# Minibinder variants against a 4VR domain-containing protein

The target is a 4-vinyl reductase 4VR domain-containing protein from Chloroflexota.

Target sequence: MTLWIGGTAESMFLCLNGIEAALGRNGRNAILRYAHLEKYIAVPPENDPTLAVPPGDLATLTSALLEVTGAEYGLPILRQAGEEVGRRLARRRLGLRGITGSLRSPPSRLRRALTELEKGFEQAEHSIEGELLVQRIVSPCPYCHGISSGRPICCFHEGLLEALAQSIVNSACVVHESACQAMGASACVFNIEGLPLAKPALGGVELRL

Starting minibinder: NKKDMSEEEIEELEDLKEEIDDLIEKLKEELKKQYSPEEYKEIIEDFKEEVEEAVDDGDIDELEELLEELEEIIENLQ

Predicted complex (target, then binder):
Amino acid sequence: MTLWIGGTAESMFLCLNGIEAALGRNGRNAILRYAHLEKYIAVPPENDPTLAVPPGDLATLTSALLEVTGAEYGLPILRQAGEEVGRRLARRRLGLRGITGSLRSPPSRLRRALTELEKGFEQAEHSIEGELLVQRIVSPCPYCHGISSGRPICCFHEGLLEALAQSIVNSACVVHESACQAMGASACVFNIEGLPLAKPALGGVELRL
Amino acid sequence: NKKDMSEEEIEELEDLKEEIDDLIEKLKEELKKQYSPEEYKEIIEDFKEEVEEAVDDGDIDELEELLEELEEIIENLQ
């Protein structure tokens, strides 16, 4: 079965490194003890995208970080870790290996990368909706499972998608989570903006007269 | 899945596949101008596999996307 990207040892390694950079080693260890993830103090996760950690650990870490630091400080830490994973996925050419990948346009390459990421979820999909590329995690979202929040909290994935899109397409791409299951939405929804423009429908309709 | 499709949906799937197969033949002719036989055969096989997978899944949306993508690739090679 395809490994969910947030359930890799690499993702946990980068999250813990980000927490340590922000809070120091003692702060990181305090978060881990609060989360009952002391196993990562004893045996740190490997920086290895092919190895798994328990699938609930990232959400557990997220919840603990939010409770201890608050969202304003904690979520950017996770977002930055996600950004580094996104850059690594782009360097590893997620979904684009071989000669065939070189023929695809940058937006198409991004969509192929999204298709590969979606294999790690029970039900996730993407579609082009006007000028947006929209990814939806429709099944219970492993990033926020078991968390209730007044704001979107899947910032790791948000940062991952943004860095991936910037690496594959261009630096103008930005990503925002517009709906989150932690808030009671039916899906976690991520809007990818700044893709090369399709011509506006209005302009196309008007000009053919 | 193909087994859950209406007759209309099956007909649409088959029409899309036929159109895509024509585009793949056109793509092959364009690729021959720039790629070795080993290279263009690999590219063509990759697209054929993607098409067959979408057809087996009854995925009309994927076939429409493949059709648009193939048109764009052909245009860029010309």

All structures here are modeled, so every effect on binding is a prediction rather than a measurement.

## Binder helices 2 and 3 near the target's arginines

The first variant combines N1S at the binder's N-terminus with E65Y in helix 3, and predicted affinity rises over the starting design. Glu65 forms salt bridges with target Arg111 and Arg112. In a shifted pose, Tyr65 instead packs against target Ser108, Arg111 and Ile128. Residue 1 makes no lasting contact, so the broad aromatic ring is the likelier cause. This variant becomes the current lead.

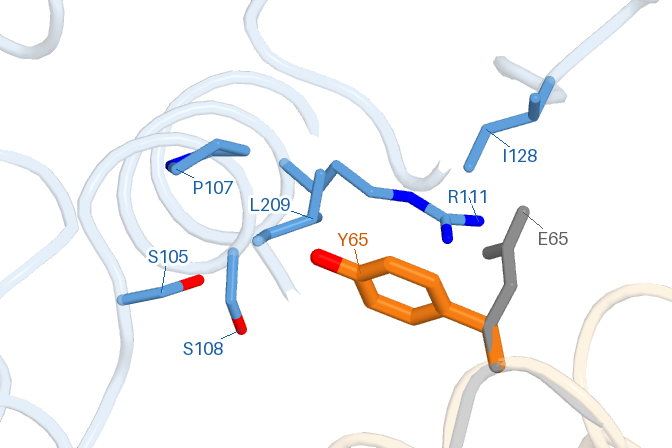
E65Y near target Ser108, Arg111 and Ile128, with the old binder overlaid on the new pose, the old side chain gray, the new one orange and target residues blue. Here and below, any dashes link polar atoms that lie close in one sampled model; the text follows the consensus of the predictions, so the two can differ.

With E50Y in helix 2 and E62Q and E72L in helix 3, predicted affinity falls sharply. In the current lead, Glu50 pairs with target Arg104 and Arg112, Glu62 pairs with target Arg111 and Arg112, and Glu72 only grazes the target. The variant has no reliable binding pose, possibly because too much negative charge is withdrawn from this basic patch at once.

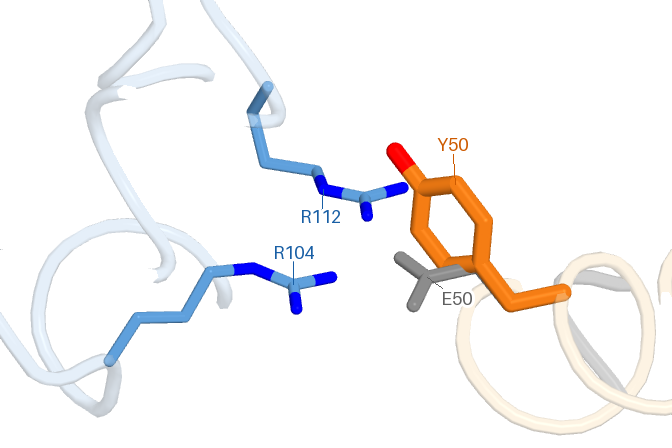
E50Y overlaid on the earlier pose, beside target Arg104 and Arg112.

E62W and E68G, both in helix 3, are together predicted to be harmful. Tryptophan cannot reproduce the salt bridges of Glu62, and although Glu68 has no stable target contact, glycine there may weaken the helix. The model cannot place this binder with confidence, leaving the cause unresolved.

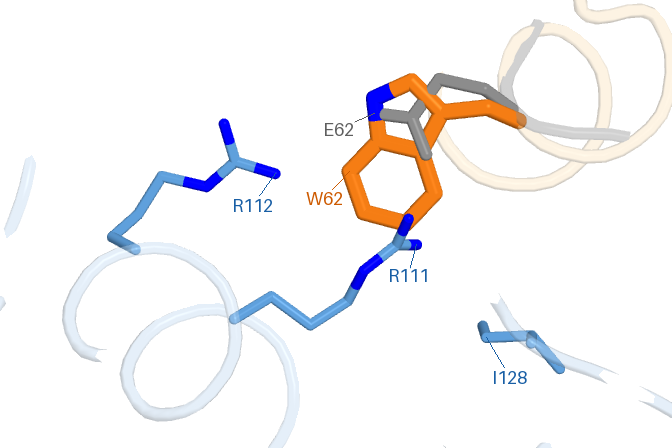
E62W overlaid on the earlier pose, near target Arg111, Arg112 and Ile128.

Predicted affinity is essentially unchanged by I43V in helix 2 with E69D and E71Q in helix 3. Val43 keeps the packing of isoleucine against target Ile99 and Leu103. The shorter Asp69 retains a hydrogen bond to target Ser108 but switches its salt bridge from target Arg104 to Arg111. Position 71 stays off the interface. The pose shifts, and binder Glu50 and Glu53 gain contacts with target Arg112, but the variant is not kept.

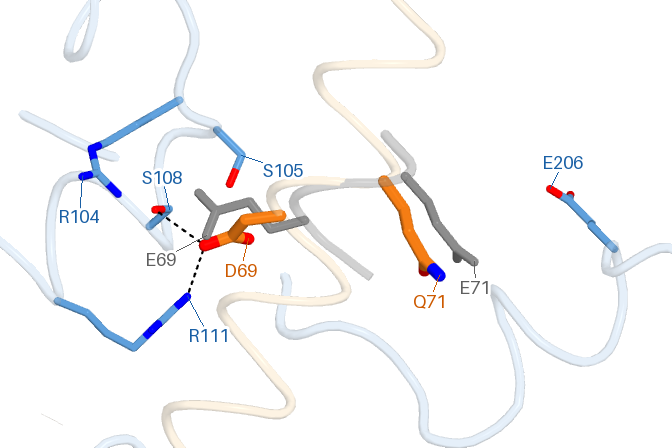
E69D and E71Q, with target Arg104, Ser108 and Arg111.

A large fall in predicted affinity follows L31A in helix 1 combined with E50L and E69Y. Leu31 only brushes target Leu103, whereas Glu50 and Glu69 both form salt bridges with target Arg104. No dependable pose emerges. Removing these acidic partners is a plausible cause, though alanine could also loosen the binder's own packing.

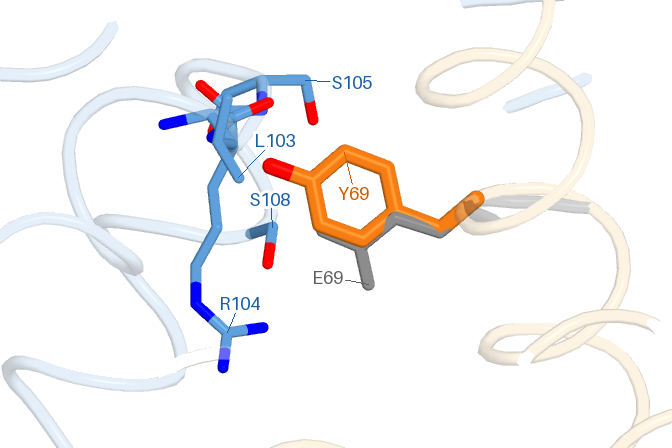
E69Y overlaid on the earlier pose, near target Arg104, Ser105 and Ser108.

## The periphery and the hydrophobic patch

E68M and E75Y, in helix 3, are predicted to be harmless but bring no gain. Neither position engages the target steadily before or after, so the added hydrophobic surface apparently finds no partner. The current lead stands.

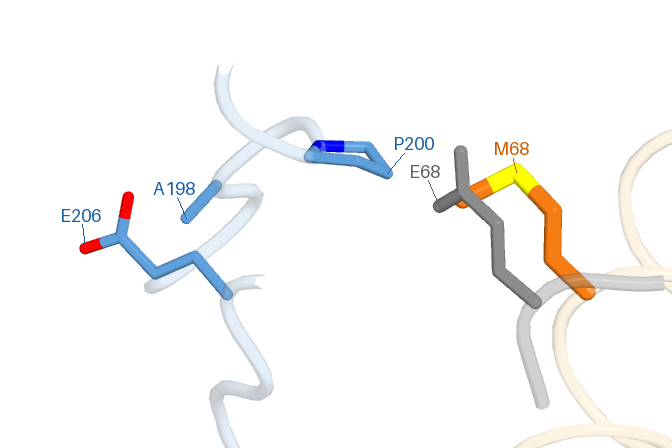
E68M, with target Ala198, Pro200 and Glu206.

Pairing L31E with D46N in helix 2 is predicted to be very harmful. In the current lead, Asp46 hydrogen-bonds to and packs against target Thr100. The variant cannot be placed reliably. Asparagine can still form hydrogen bonds, so the charge replacing hydrophobic Leu31 may be the larger problem, but the mutations are not tested separately.

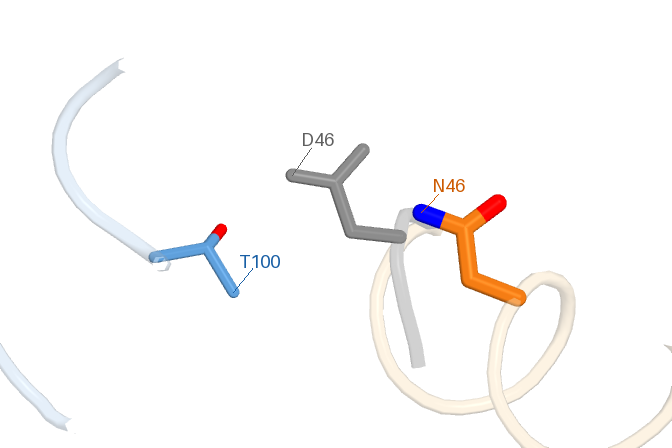
D46N overlaid on the earlier pose, beside target Thr100.

Predicted affinity rises with E8A in helix 1 and Y40M in helix 2. Neither position holds a target contact in either design. Binder Glu42 newly packs against target Ile99, but the contacts do not clearly explain the gain. Both mutations enter the current lead.

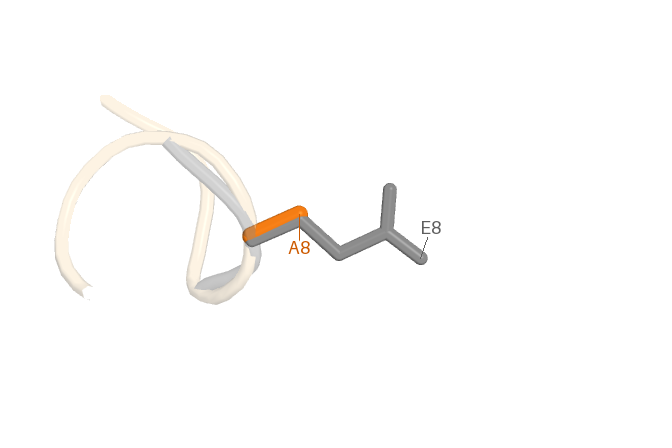
E8A, with the old binder overlaid on the new pose and no target residue close enough to draw.

I43V and E69D return, now with E72D in helix 3, and the set is predicted to be helpful. Val43 again preserves packing on target Ile99 and Leu103. This time Asp69 adds a salt bridge to target Arg111 while keeping those parts of the Glu69 network that bond to target Arg104 and Ser108. Asp72 loses a faint contact with target Ser105.

Elsewhere, Glu50 gains packing on target Arg112, Glu42 leaves target Ile99, and Tyr65 trades packing on target Ser108 for a hydrogen bond to the target's Ile128 backbone. The richer polar network may explain the gain, but both the background and the third mutation differ from the earlier I43V and E69D variant. All three mutations are carried forward.

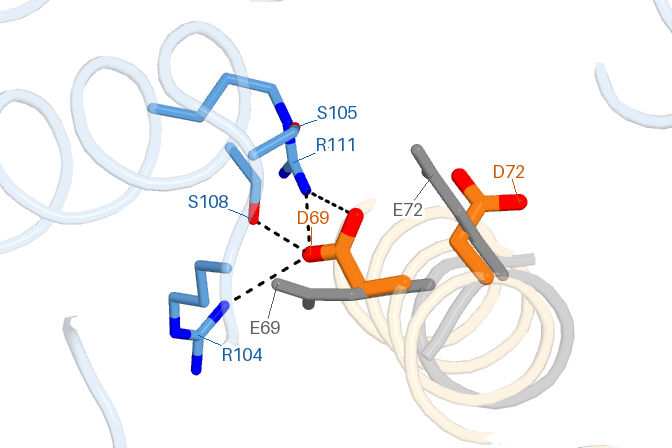
E69D and E72D, with target Arg104, Ser105, Ser108 and Arg111.

The combination of V43A, E53K in helix 2 and E62N makes predicted affinity fall steeply. Ala43 still reaches target Ile99 but not Leu103. Glu53 pairs with target Arg112 and Lys119, despite lying near target Glu116, whereas Lys53 only skims target Glu118, Ala124 and Glu125. Asn62 gives up the arginine salt bridges of Glu62.

The pose shifts: Asp46 gains contacts with target Arg112 and Leu31 packs on target Leu103, but Asp46 and Phe47 lose packing on target Thr100, and Glu50 loses its salt bridge to target Arg112. Reduced hydrophobic contact and a charge reversal facing basic residues are both plausible causes.

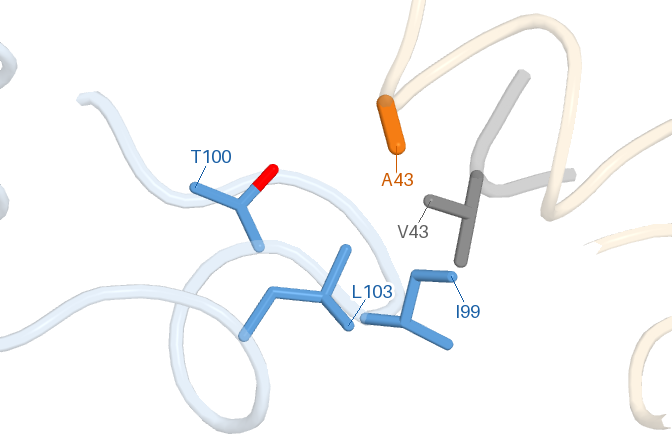
V43A beside target Ile99, Thr100 and Leu103.

## Outer positions and the edges of the interface

D15M in helix 1 and L67K in helix 3 leave predicted affinity about level. Both positions remain clear of the target, and neither mutation is retained.

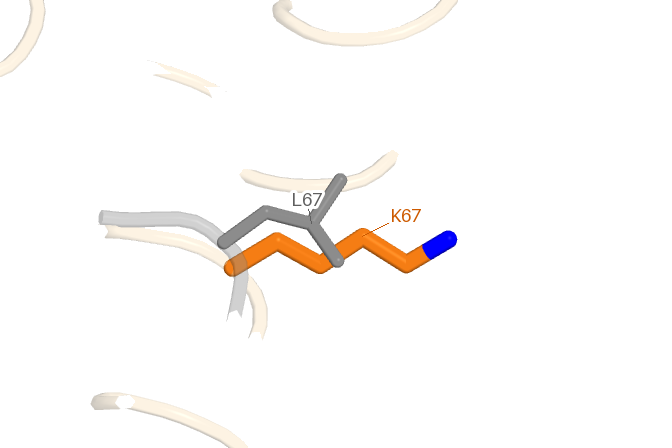
L67K, with no target residue close enough to draw.

The pair E19Q, in helix 1, and E71Q is predicted to be harmless, with no advantage over the current lead. Neither the acids nor the amides contact the target consistently, which suggests these charges matter little.

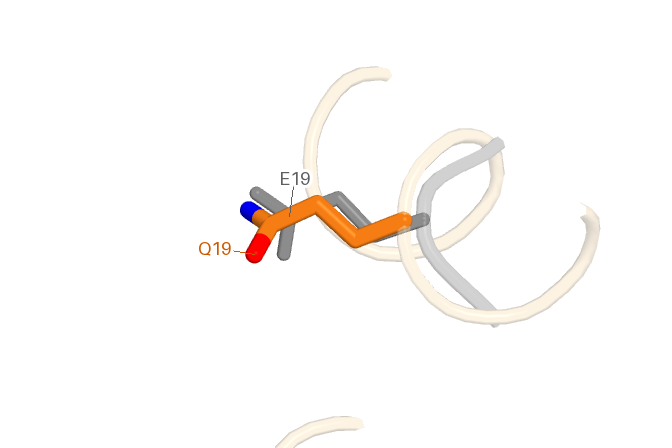
E19Q, with no target residue close enough to draw.

For V43Y and D46S with I73F in helix 3, predicted affinity falls by a wide margin. Val43 and Ile73 both pack on target Leu103 in the current lead, while Asp46 holds target Thr100. No credible pose is found. The aromatic rings may crowd a patch suited to aliphatic side chains, and serine may be too short to replace Asp46.

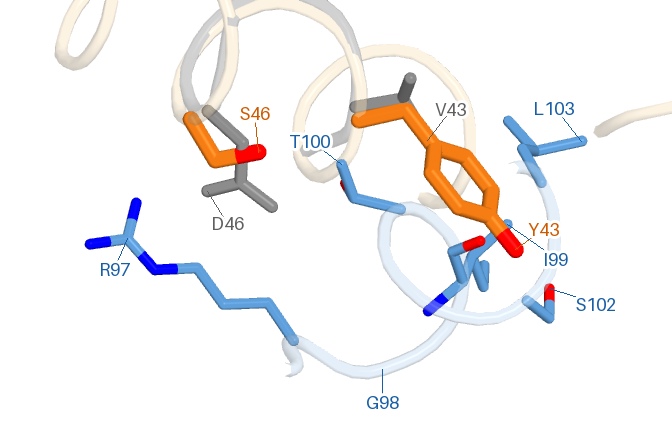
V43Y and D46S overlaid on the earlier pose, near target Ile99, Thr100 and Leu103.

D59K, in the loop before helix 3, joins E62N and the reversion D72E, and predicted affinity rises substantially. Asp59 has no stable target contact, but the longer Lys59 hydrogen-bonds to the backbone of target Ala124, in a strand. Asn62 exchanges the salt bridges of Glu62 for light contact with target Thr115 and His126, and Glu72 again brushes target Ser105.

In the shifted pose, Tyr65 gains packing on target Ser127, while Phe47 leaves target Arg104 and Glu50 loses its salt bridge to target Arg112. Closer engagement of the strand may drive the gain, although no mutation is isolated. The result also shows that losing Glu62 need not be harmful in the models. This variant becomes the current lead.

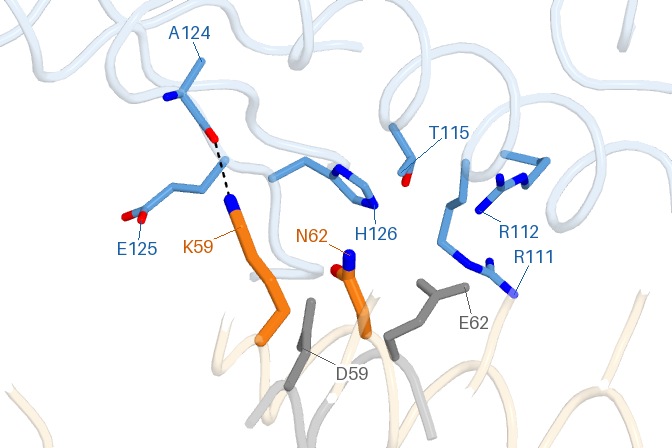
E62N and D59K, with target Arg111, Arg112, Thr115, Ala124 and His126.

D46Q with E72V has little effect on predicted affinity. Gln46 keeps the hydrogen bond and packing of aspartate at target Thr100, and also packs on target Arg97 and bonds to its backbone. Val72 swaps marginal contact with target Ser105 for target Arg208, and Phe47 and Ile73 gain packing on target Arg104. These added contacts yield no net benefit, and the variant is not adopted.

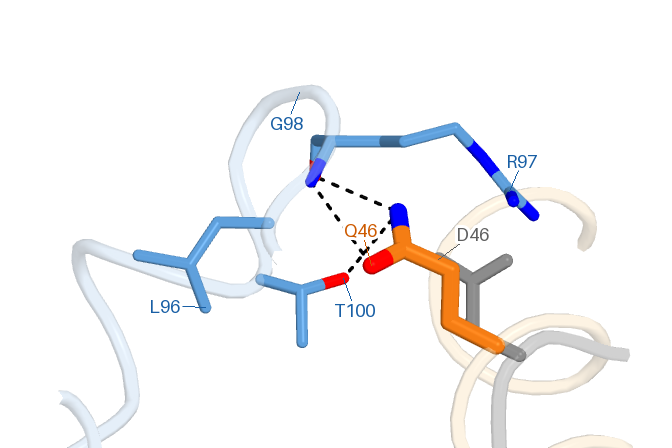
D46Q, with target Arg97, Gly98 and Thr100.

E19Q, E39Q in helix 2 and E75S are together predicted to be neutral. Gln39 packs on target Ile99 as Glu39 does, suggesting that this contact does not need the charge. Positions 19 and 75 stay off the interface, and the current lead is unchanged.

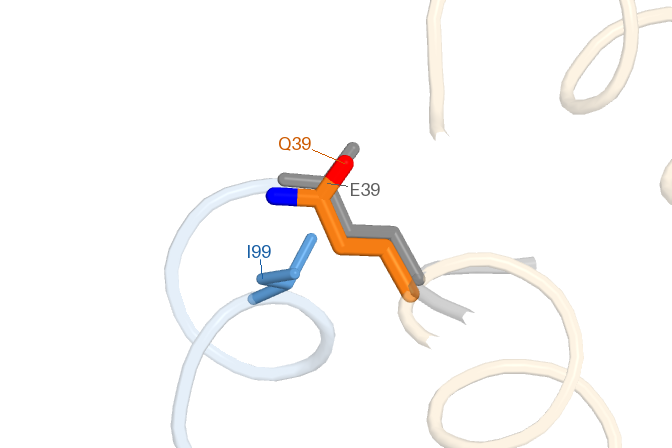
E39Q beside target Ile99.

## The resulting interface

The best design carries N1S, E8A, Y40M, I43V, D59K, E62N, E65Y and E69D. Its interface is modeled with confidence, and its predicted affinity is far above that of the start.

Final sequence: SKKDMSEAEIEELEDLKEEIDDLIEKLKEELKKQYSPEEMKEVIEDFKEEVEEAVDDGKIDNLEYLLEDLEEIIENLQ

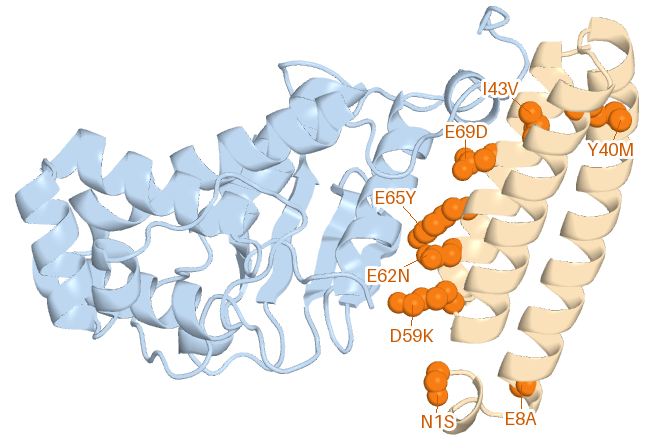
The final complex, with the target pale blue, the binder pale orange and side chains that differ from the start as orange spheres.

At the target's hydrophobic Ile99 and Leu103, the predictions favor medium aliphatic side chains: valine or isoleucine at binder position 43 and isoleucine at 73, flanked by Tyr35 and Glu39. Target Thr100 is served by Phe47 and a hydrogen-bonding aspartate or glutamine at 46.

The target's basic patch favors acids, with Glu50 facing Arg104, Glu53 facing Arg112 and Lys119, and Asp69 facing Arg111 and Ser108. Toward the target strand, the models favor Tyr65 against Ser127 and Ile128, and Lys59 reaching the Ala124 backbone, accompanied by a neutral Asn62.

The predictions argue against removing the acids at 50, 53 or 69, placing alanine at 43 or aromatics at 43 and 73, replacing Leu31, or combining Trp62 with a helical glycine. Each of these warnings comes from variants with several mutations, so the individual penalties remain uncertain.